# Refining a minibinder against the Veg protein

Target sequence, the Veg protein from Bacillota (possibly a single domain of it): MAGKEVLATIREDLEARVGQKVRLRANRGRKKILEKTGILEKTYPNIFVIRLEESRSPERRISFSYTDVLTNTVELTIEGENGIKRLGTRG

Starting minibinder, 63 residues: SNKEIIKALAIMLKQMPETLKKFKKEIKKGKDSSDELKELFKDFKENYKKTKKKYKEYLKEDS

This is the structural model for those sequences.
């Protein structure tokens, strides 16, 4: 019950941002940190897809689960009208 | 809380196989199945494995 609500909150926050430019910071394991910008391209019921902004074509796509946001495995931010805002978290 | 995270991970693991089946079905149906869609499917399978591993880690710490 509680887990379903928190997942729904994260999913809904990301669904509202489809098409927007995001910055991601993700732990890829082995102490590798991925820091990239991209477009939040699409959401599915349990994952979302980011099209990475790259200087070469084709641009790659990477996916994460909503639990990756919940556990801080990936941090997503956007540049809002009034500054930088984290997605899928409180405030 | 860890209990909330554990519940969320369990729910996610229950749902992810259905999404995998849908991706596999769409790849088989598409005559334009691109390398990008196949790579996304592989990435999603890796996400499933990582999610399962994280779930086990949280259960271990909580016991």
């Amino acid at each position: 019950m509680a887990g379903k609500e928190v997942l729904a909150t994260i999913r809904e926050d990301l669904e509202a941002r489809v098409g927007q430019k995001v910055r991601l910071r993700a732990n890829r394991g082995r102490k590798k940190i991925l820091e990239k910008t991209g477009i939040l391209e699409k959401t599915y019921p349990n994952i979302f897809v980011i099209r990475l902004e790259e200087s070469r074509s084709p641009e790659r796509r990477i996916s994460f689960s909503y639990t990756d946001v919940l556990t801080n495995t990936v941090e997503l931010t956007i540049e809002g009208e009034n500054g930088i805002k984290r997605l899928g978290t409180r405030g | 809380s860890n209990k909330e995270i554990i519940k969320a991970l369990a729910i996610m693991l229950k749902q992810m196989p259905e999404t995998l089946k849908k991706f596999k079905k769409e790849i088989k149906k598409g005559k334009d199945s691109s390398d990008e869609l196949k790579e996304l499917f592989k990435d999603f399978k890796e996400n499933y494995k990582k999610t399962k591993k994280k779930y086990k880690e949280y259960l271990k710490e909580d016991s």

The site on the target comprised a helix bearing Gly3, Lys4 and Leu7, a loop from Tyr44 to Asn46, strands carrying Ile47 and Arg61 to Ser65, and a helical stretch from Tyr66 to Thr71. The binder met this surface with two helices.

All structures and binding effects here were computed and would need experimental confirmation. Each mutant was built on, and compared with, the best design so far, called the baseline. Mutations always refer to the binder.

## 1. Glu4Thr and Met16Phe

With Glu4Thr and Met16Phe, the predicted association with the target improved. In the binder's first helix, Thr4 kept the glutamate's contact with target Val6 and added Ala2. Phe16 lay against target Asn46, as methionine had, and also reached Ile47, whose nonpolar side chain plausibly suited an aromatic ring. Neither mutation could be credited alone, and both entered the baseline.

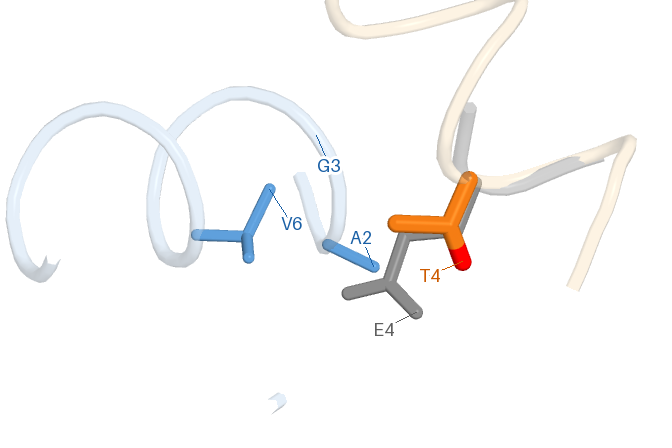
Glu4Thr beside target Ala2, Gly3 and Val6, with the old side chain gray, the new one orange and target residues blue. Dashes in these pictures mark polar contacts in a single prediction; the discussion ignores those that don't recur across predictions.

## 2. Asn47His

Carrying Asn47His, the binder was expected to attach about as firmly as before. Asn47, in its second helix, rested on target Ile47 and Phe64 and hydrogen-bonded to Ser63 and the Ser65 backbone. Histidine kept most of this but bonded to the target backbone at Ser63 instead, apparently an even exchange. The baseline kept Asn47.

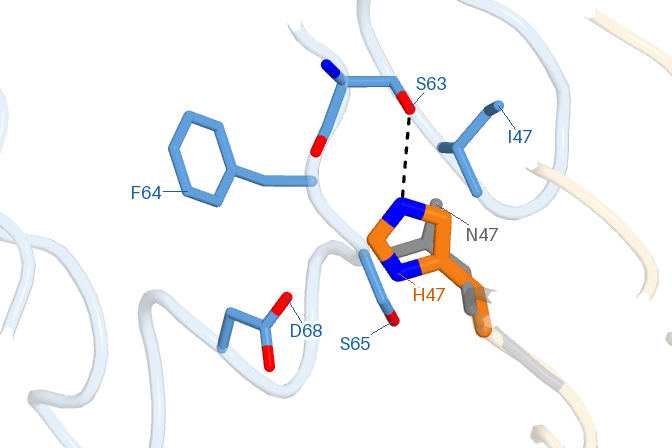
Asn47His with target Ile47, Ser63, Phe64 and Ser65.

## 3. Asp43His

The predicted effect of Asp43His was stronger binding. In the baseline, this second-helix aspartate formed a salt bridge with target Arg61 and touched Ser63. Histidine gave up the bridge, fitted against target Ile62 and Ser63, and hydrogen-bonded to the serine. Aspartate had also bonded to that serine in some earlier structures, so the advantage may have come from combining the bond with a ring's broader surface. His43 was carried forward.

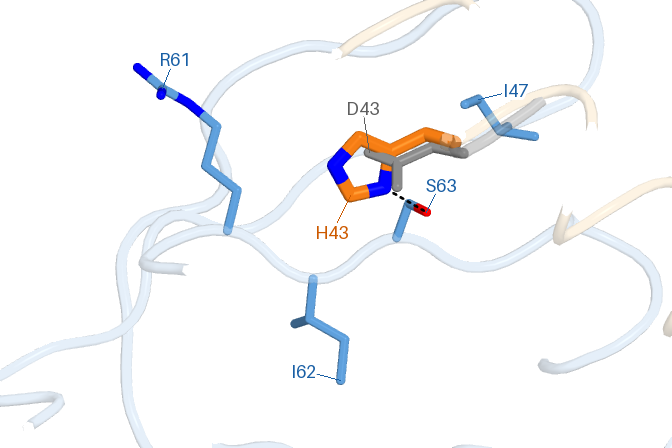
Asp43His beside target Arg61, Ile62 and Ser63.

## 4. Ala8Leu and Met12Phe

The Ala8Leu and Met12Phe substitutions greatly reduced predicted affinity. Both original residues lay against target Leu7, and neither replacement did. Leu8 reached target Leu70 instead, while Phe12 also traded target Tyr66 for Ser65. Their binder neighbors Ile5 and Ile11 lost contacts too, suggesting that the added bulk unseated the first helix. Both mutations were discarded.

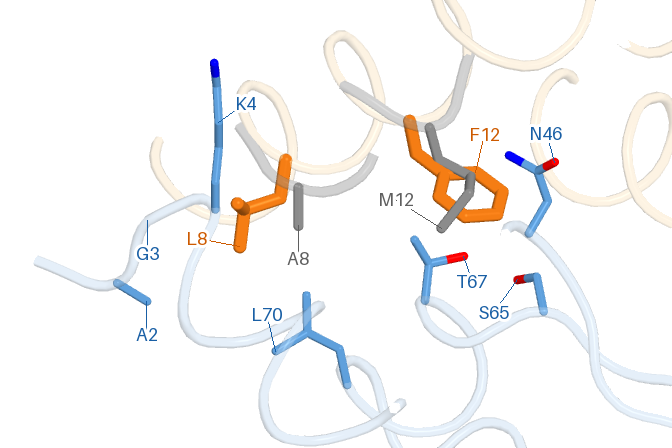
Ala8Leu and Met12Phe among target Gly3, Asn46, Ser65, Thr67 and Leu70.

## 5. Phe23Tyr and Phe44Thr

The computed verdict on Phe23Tyr and Phe44Thr was a probable gain in affinity. Binder Phe23 had no stable contact in the baseline, and tyrosine only grazed target Tyr44 and Pro45. Binder Phe44 had leaned on target Tyr44, Asn46 and Ile47, whereas threonine just brushed Ile47. Binder Met12 also lost target Thr67. These contacts did not explain the gain, but both mutations joined the baseline.

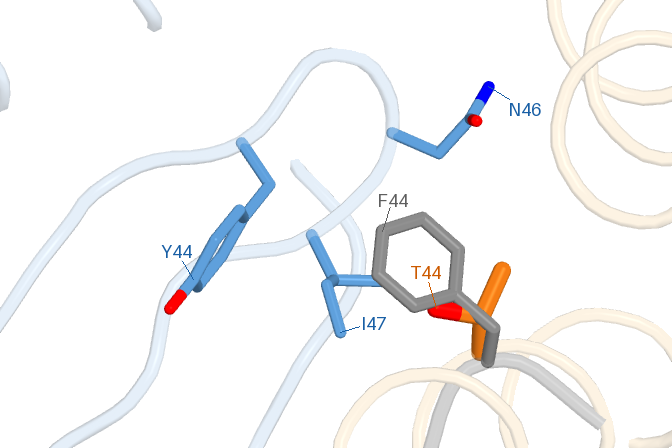
Phe44Thr opposite target Tyr44, Asn46 and Ile47.

## 6. Leu40Val

With Leu40Val, the modelled association seemed to hold. The shorter valine still reached target Tyr44 from the second helix. Binder Glu36 gained a salt bridge to target Lys42 and a hydrogen bond to Tyr44, with no evident net benefit. Leu40 stayed.

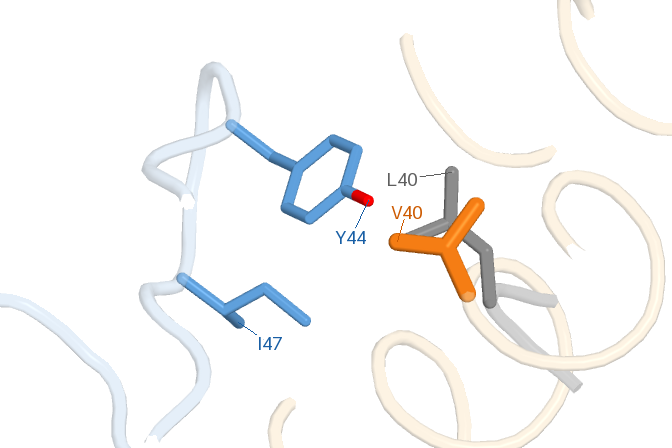
Leu40Val near target Tyr44 and Ile47.

## 7. Phe16Leu and Asn47Leu

Carrying Phe16Leu and Asn47Leu, the binder was predicted to attach less firmly. Leu16 still met target Asn46 but no longer reached Ile47. Leu47 covered the target's strands but could not reproduce the asparagine's hydrogen bonds to target Ser63 and Ser65. Either loss could have been responsible, and the baseline was unchanged.

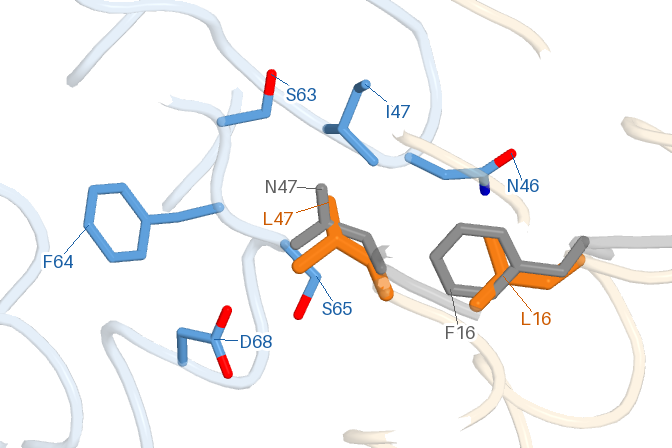
Phe16Leu and Asn47Leu with target Asn46, Ile47 and Ser63 to Ser65.

## 8. Asn47Phe

The expected effect of Asn47Phe was weaker binding. The ring spread over target Ile47 and Ser63 to Ser65, but the asparagine's hydrogen bonds were gone. Binder His43 also lost its hold on target Ser63, and binder Phe16 parted from target Ile47. A large nonpolar group probably suited this polar strand poorly and disturbed its neighbors. Asn47 was retained.

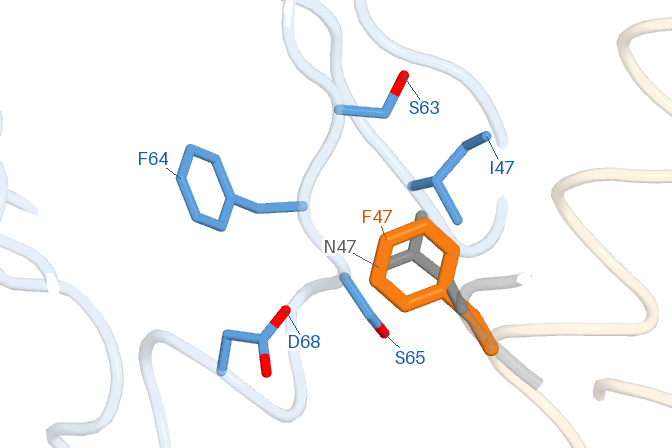
Asn47Phe with target Ile47, Ser63, Phe64 and Ser65.

## 9. Ile11Arg and Tyr23Ala

The Ile11Arg and Tyr23Ala substitutions lowered computed affinity. Binder Ile11 had nestled against target Gly3, Lys4 and Leu7. Arginine kept only the lysine contact, bringing like charges together, while Ala23 lost the tyrosine's light touch on the target loop. Repulsion and poorer packing were plausible causes, although the two mutations were not separated. Neither was kept.

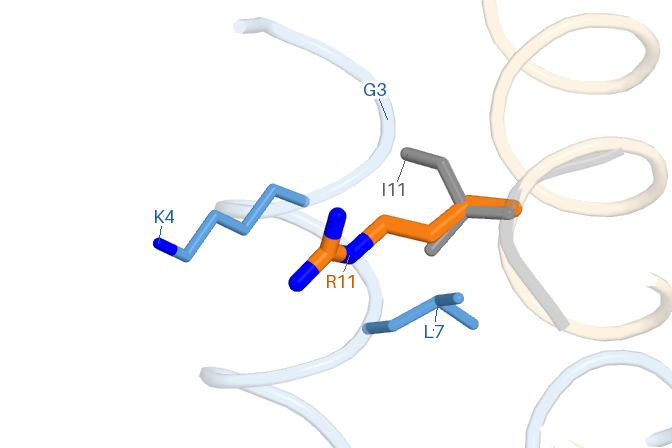
Ile11Arg beside target Gly3, Lys4 and Leu7.

## 10. Tyr23Phe and His43Asp

For Tyr23Phe and His43Asp, the prediction was a probable loss of affinity. Both restored starting residues. Phe23 still skimmed target Tyr44 but not Pro45, and Asp43 touched target Ser63 without hydrogen-bonding to it. This agreed with the preference for histidine in mutant 3, though position 23 may have contributed. The baseline kept Tyr23 and His43.

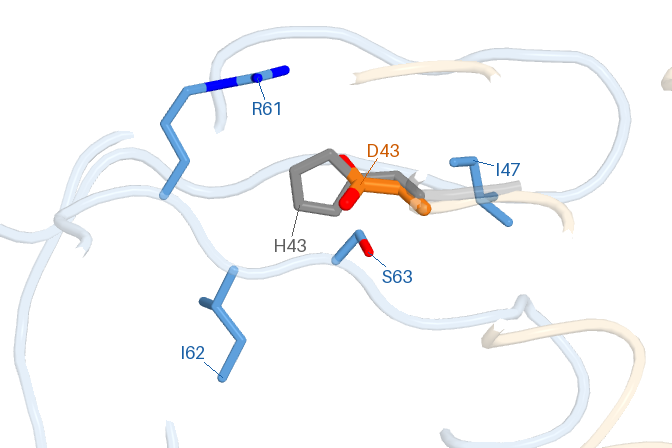
His43Asp beside target Arg61, Ile62 and Ser63.

## 11. Ile11Leu and Gln15Arg

With Ile11Leu and Gln15Arg, the predicted association stayed about level. Leu11 kept target Lys4 but lost Gly3 and Leu7, and Arg15, like glutamine, made only glancing contact with target Asn46. The same packing had been lost in mutant 9, which hinted that the trouble there lay with the charge or with Tyr23Ala. The baseline stood.

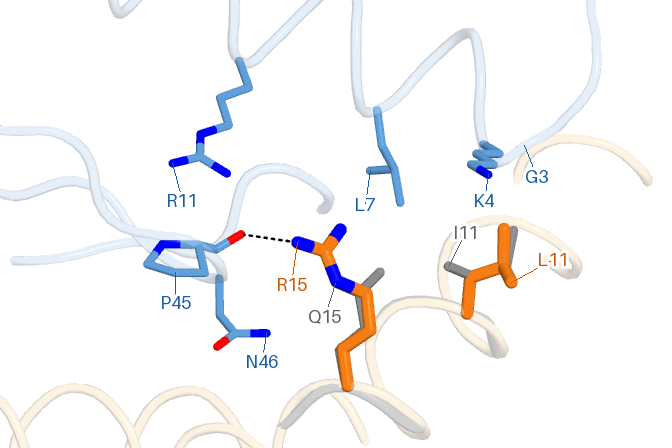
Ile11Leu and Gln15Arg with target Gly3, Lys4, Leu7, Pro45 and Asn46.

## 12. Phe16Trp and Tyr23Phe

Carrying Phe16Trp and Tyr23Phe, the binder was expected to attach far less firmly. Trp16 kept target Asn46 and Ile47 and extended to Ser65, whose backbone lost its hydrogen bond with binder Asn47. Phe23 had no lasting contact with the target. Tryptophan may have crowded the site, since mutant 2 had tolerated exchanging that bond, but its effect was not isolated. Both mutations were dropped.

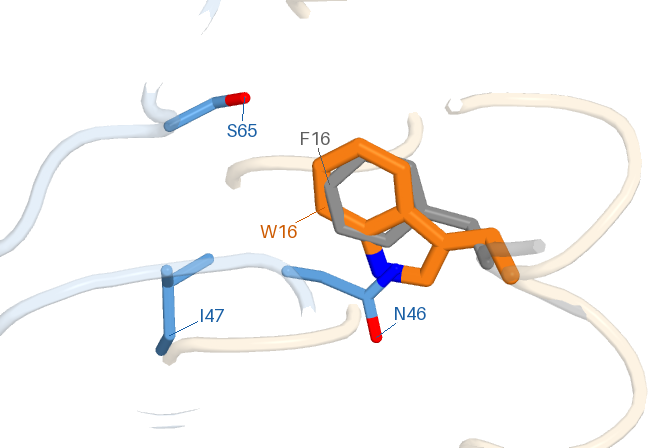
Phe16Trp with target Asn46, Ile47 and Ser65.

## 13. Leu40Ile

Leu40Ile made predicted binding neither stronger nor weaker. Isoleucine sat against target Tyr44 as leucine and valine had, suggesting that this contact did not depend on how the side chain branched. A salt bridge between binder Glu39 and target Arg61 appeared without any clear advantage. Leu40 remained.

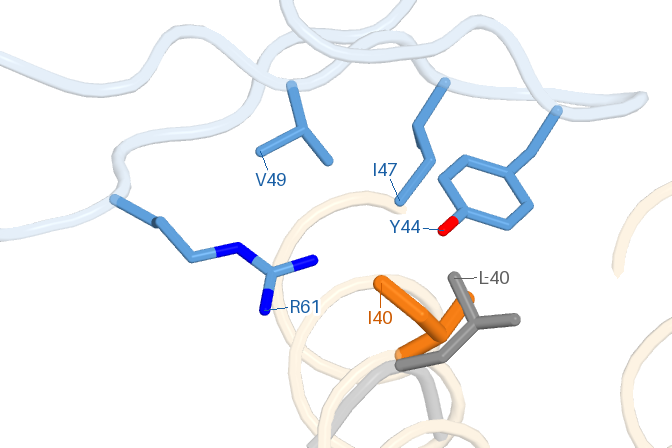
Leu40Ile near target Tyr44, Ile47, Val49 and Arg61.

## 14. Gln15Arg and Leu40Arg

The Gln15Arg and Leu40Arg substitutions were roughly neutral for computed affinity. Where glutamine had grazed target Pro45 and Asn46, Arg15 lightly touched Lys4, Leu7 and Asn46. Arg40 preserved the contact with target Tyr44, perhaps because arginine's long hydrocarbon stem could stand in for leucine. Neither was adopted.

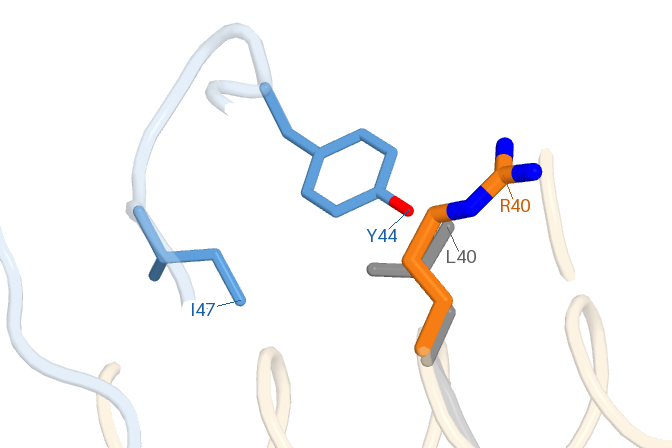
Leu40Arg near target Tyr44 and Ile47.

## 15. Lys54Ile

The computed reading of Lys54Ile was probably no real difference in affinity. This second-helix lysine had hydrogen-bonded to target Thr73, whereas isoleucine only brushed target Asp68, Thr71 and Thr73. Hydrogen bonds at the rim of an interface compete with water, which may be why this one seemed dispensable. Lys54 stayed.

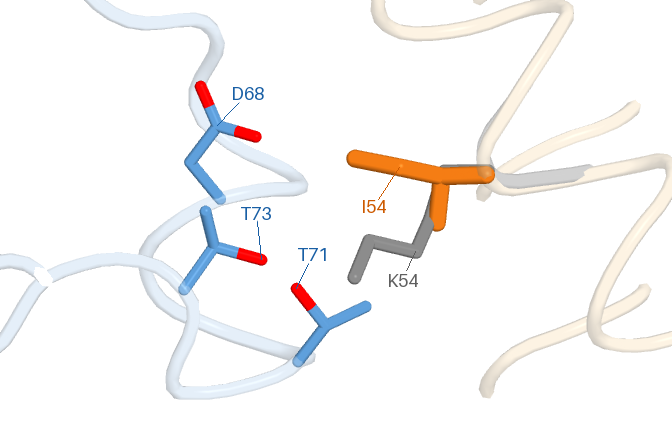
Lys54Ile beside target Asp68, Thr71 and Thr73.

## 16. Phe16Tyr and Asn47Asp

With Phe16Tyr and Asn47Asp, the modelled association deteriorated sharply. Tyr16 kept target Asn46 but lost Ile47. Asp47 still bonded to target Ser63, but lost Phe64 and the Ser65 backbone and placed a negative charge near target Asp68. Repulsion and reduced packing may both have mattered. New contacts from binder Lys54 to target Asp68 and Thr71 did not compensate, and neither mutation was kept.

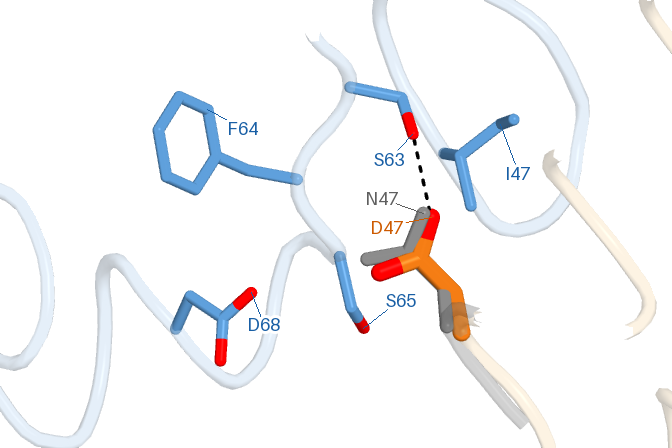
Asn47Asp with target Ser63, Phe64, Ser65 and Asp68.

## The resulting design and what the target favors

The best design was mutant 5, which carried Glu4Thr, Met16Phe, Phe23Tyr, Asp43His and Phe44Thr. It was predicted to bind far better than the starting design, with a confidently modelled interface.

Final sequence: SNKTIIKALAIMLKQFPETLKKYKKEIKKGKDSSDELKELFKHTKENYKKTKKKYKEYLKEDS

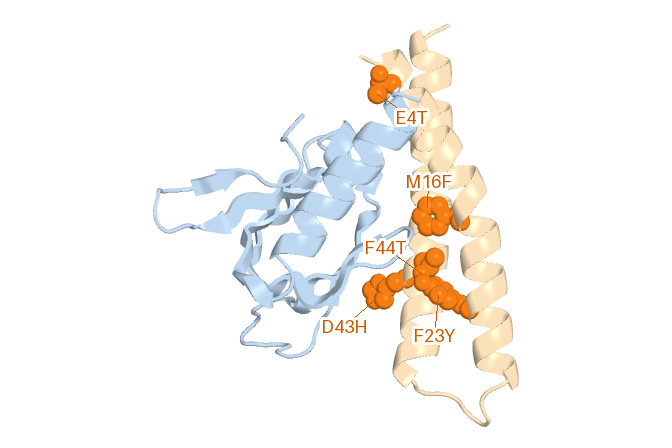
The final complex, with the target pale blue, the binder pale orange and side chains that differ from the start as orange spheres.

On the binder's first helix, the predictions favored a nonpolar face, with Ala8, Ile11 and Met12 around target Leu7 and Phe16 against target Asn46 and Ile47. On the second, they favored hydrogen-bonding side chains without negative charge: histidine at 43 and asparagine or histidine at 47, both engaging target Ser63. Binder Ile5, Leu9, Thr19 and Tyr58 also made contacts but were never varied. Binder positions 15, 40 and 54 tolerated the changes tried, while Tyr23 and Thr44 were favored as a pair for unclear reasons.

The predictions argued against enlarging binder positions 8 and 12 together, or placing a large nonpolar residue at 47. On the evidence of paired mutations only, they also disfavored replacing Phe16 with leucine, tyrosine or tryptophan, putting a positive charge at 11 beside target Lys4, and putting a negative charge at 47 beside target Asp68.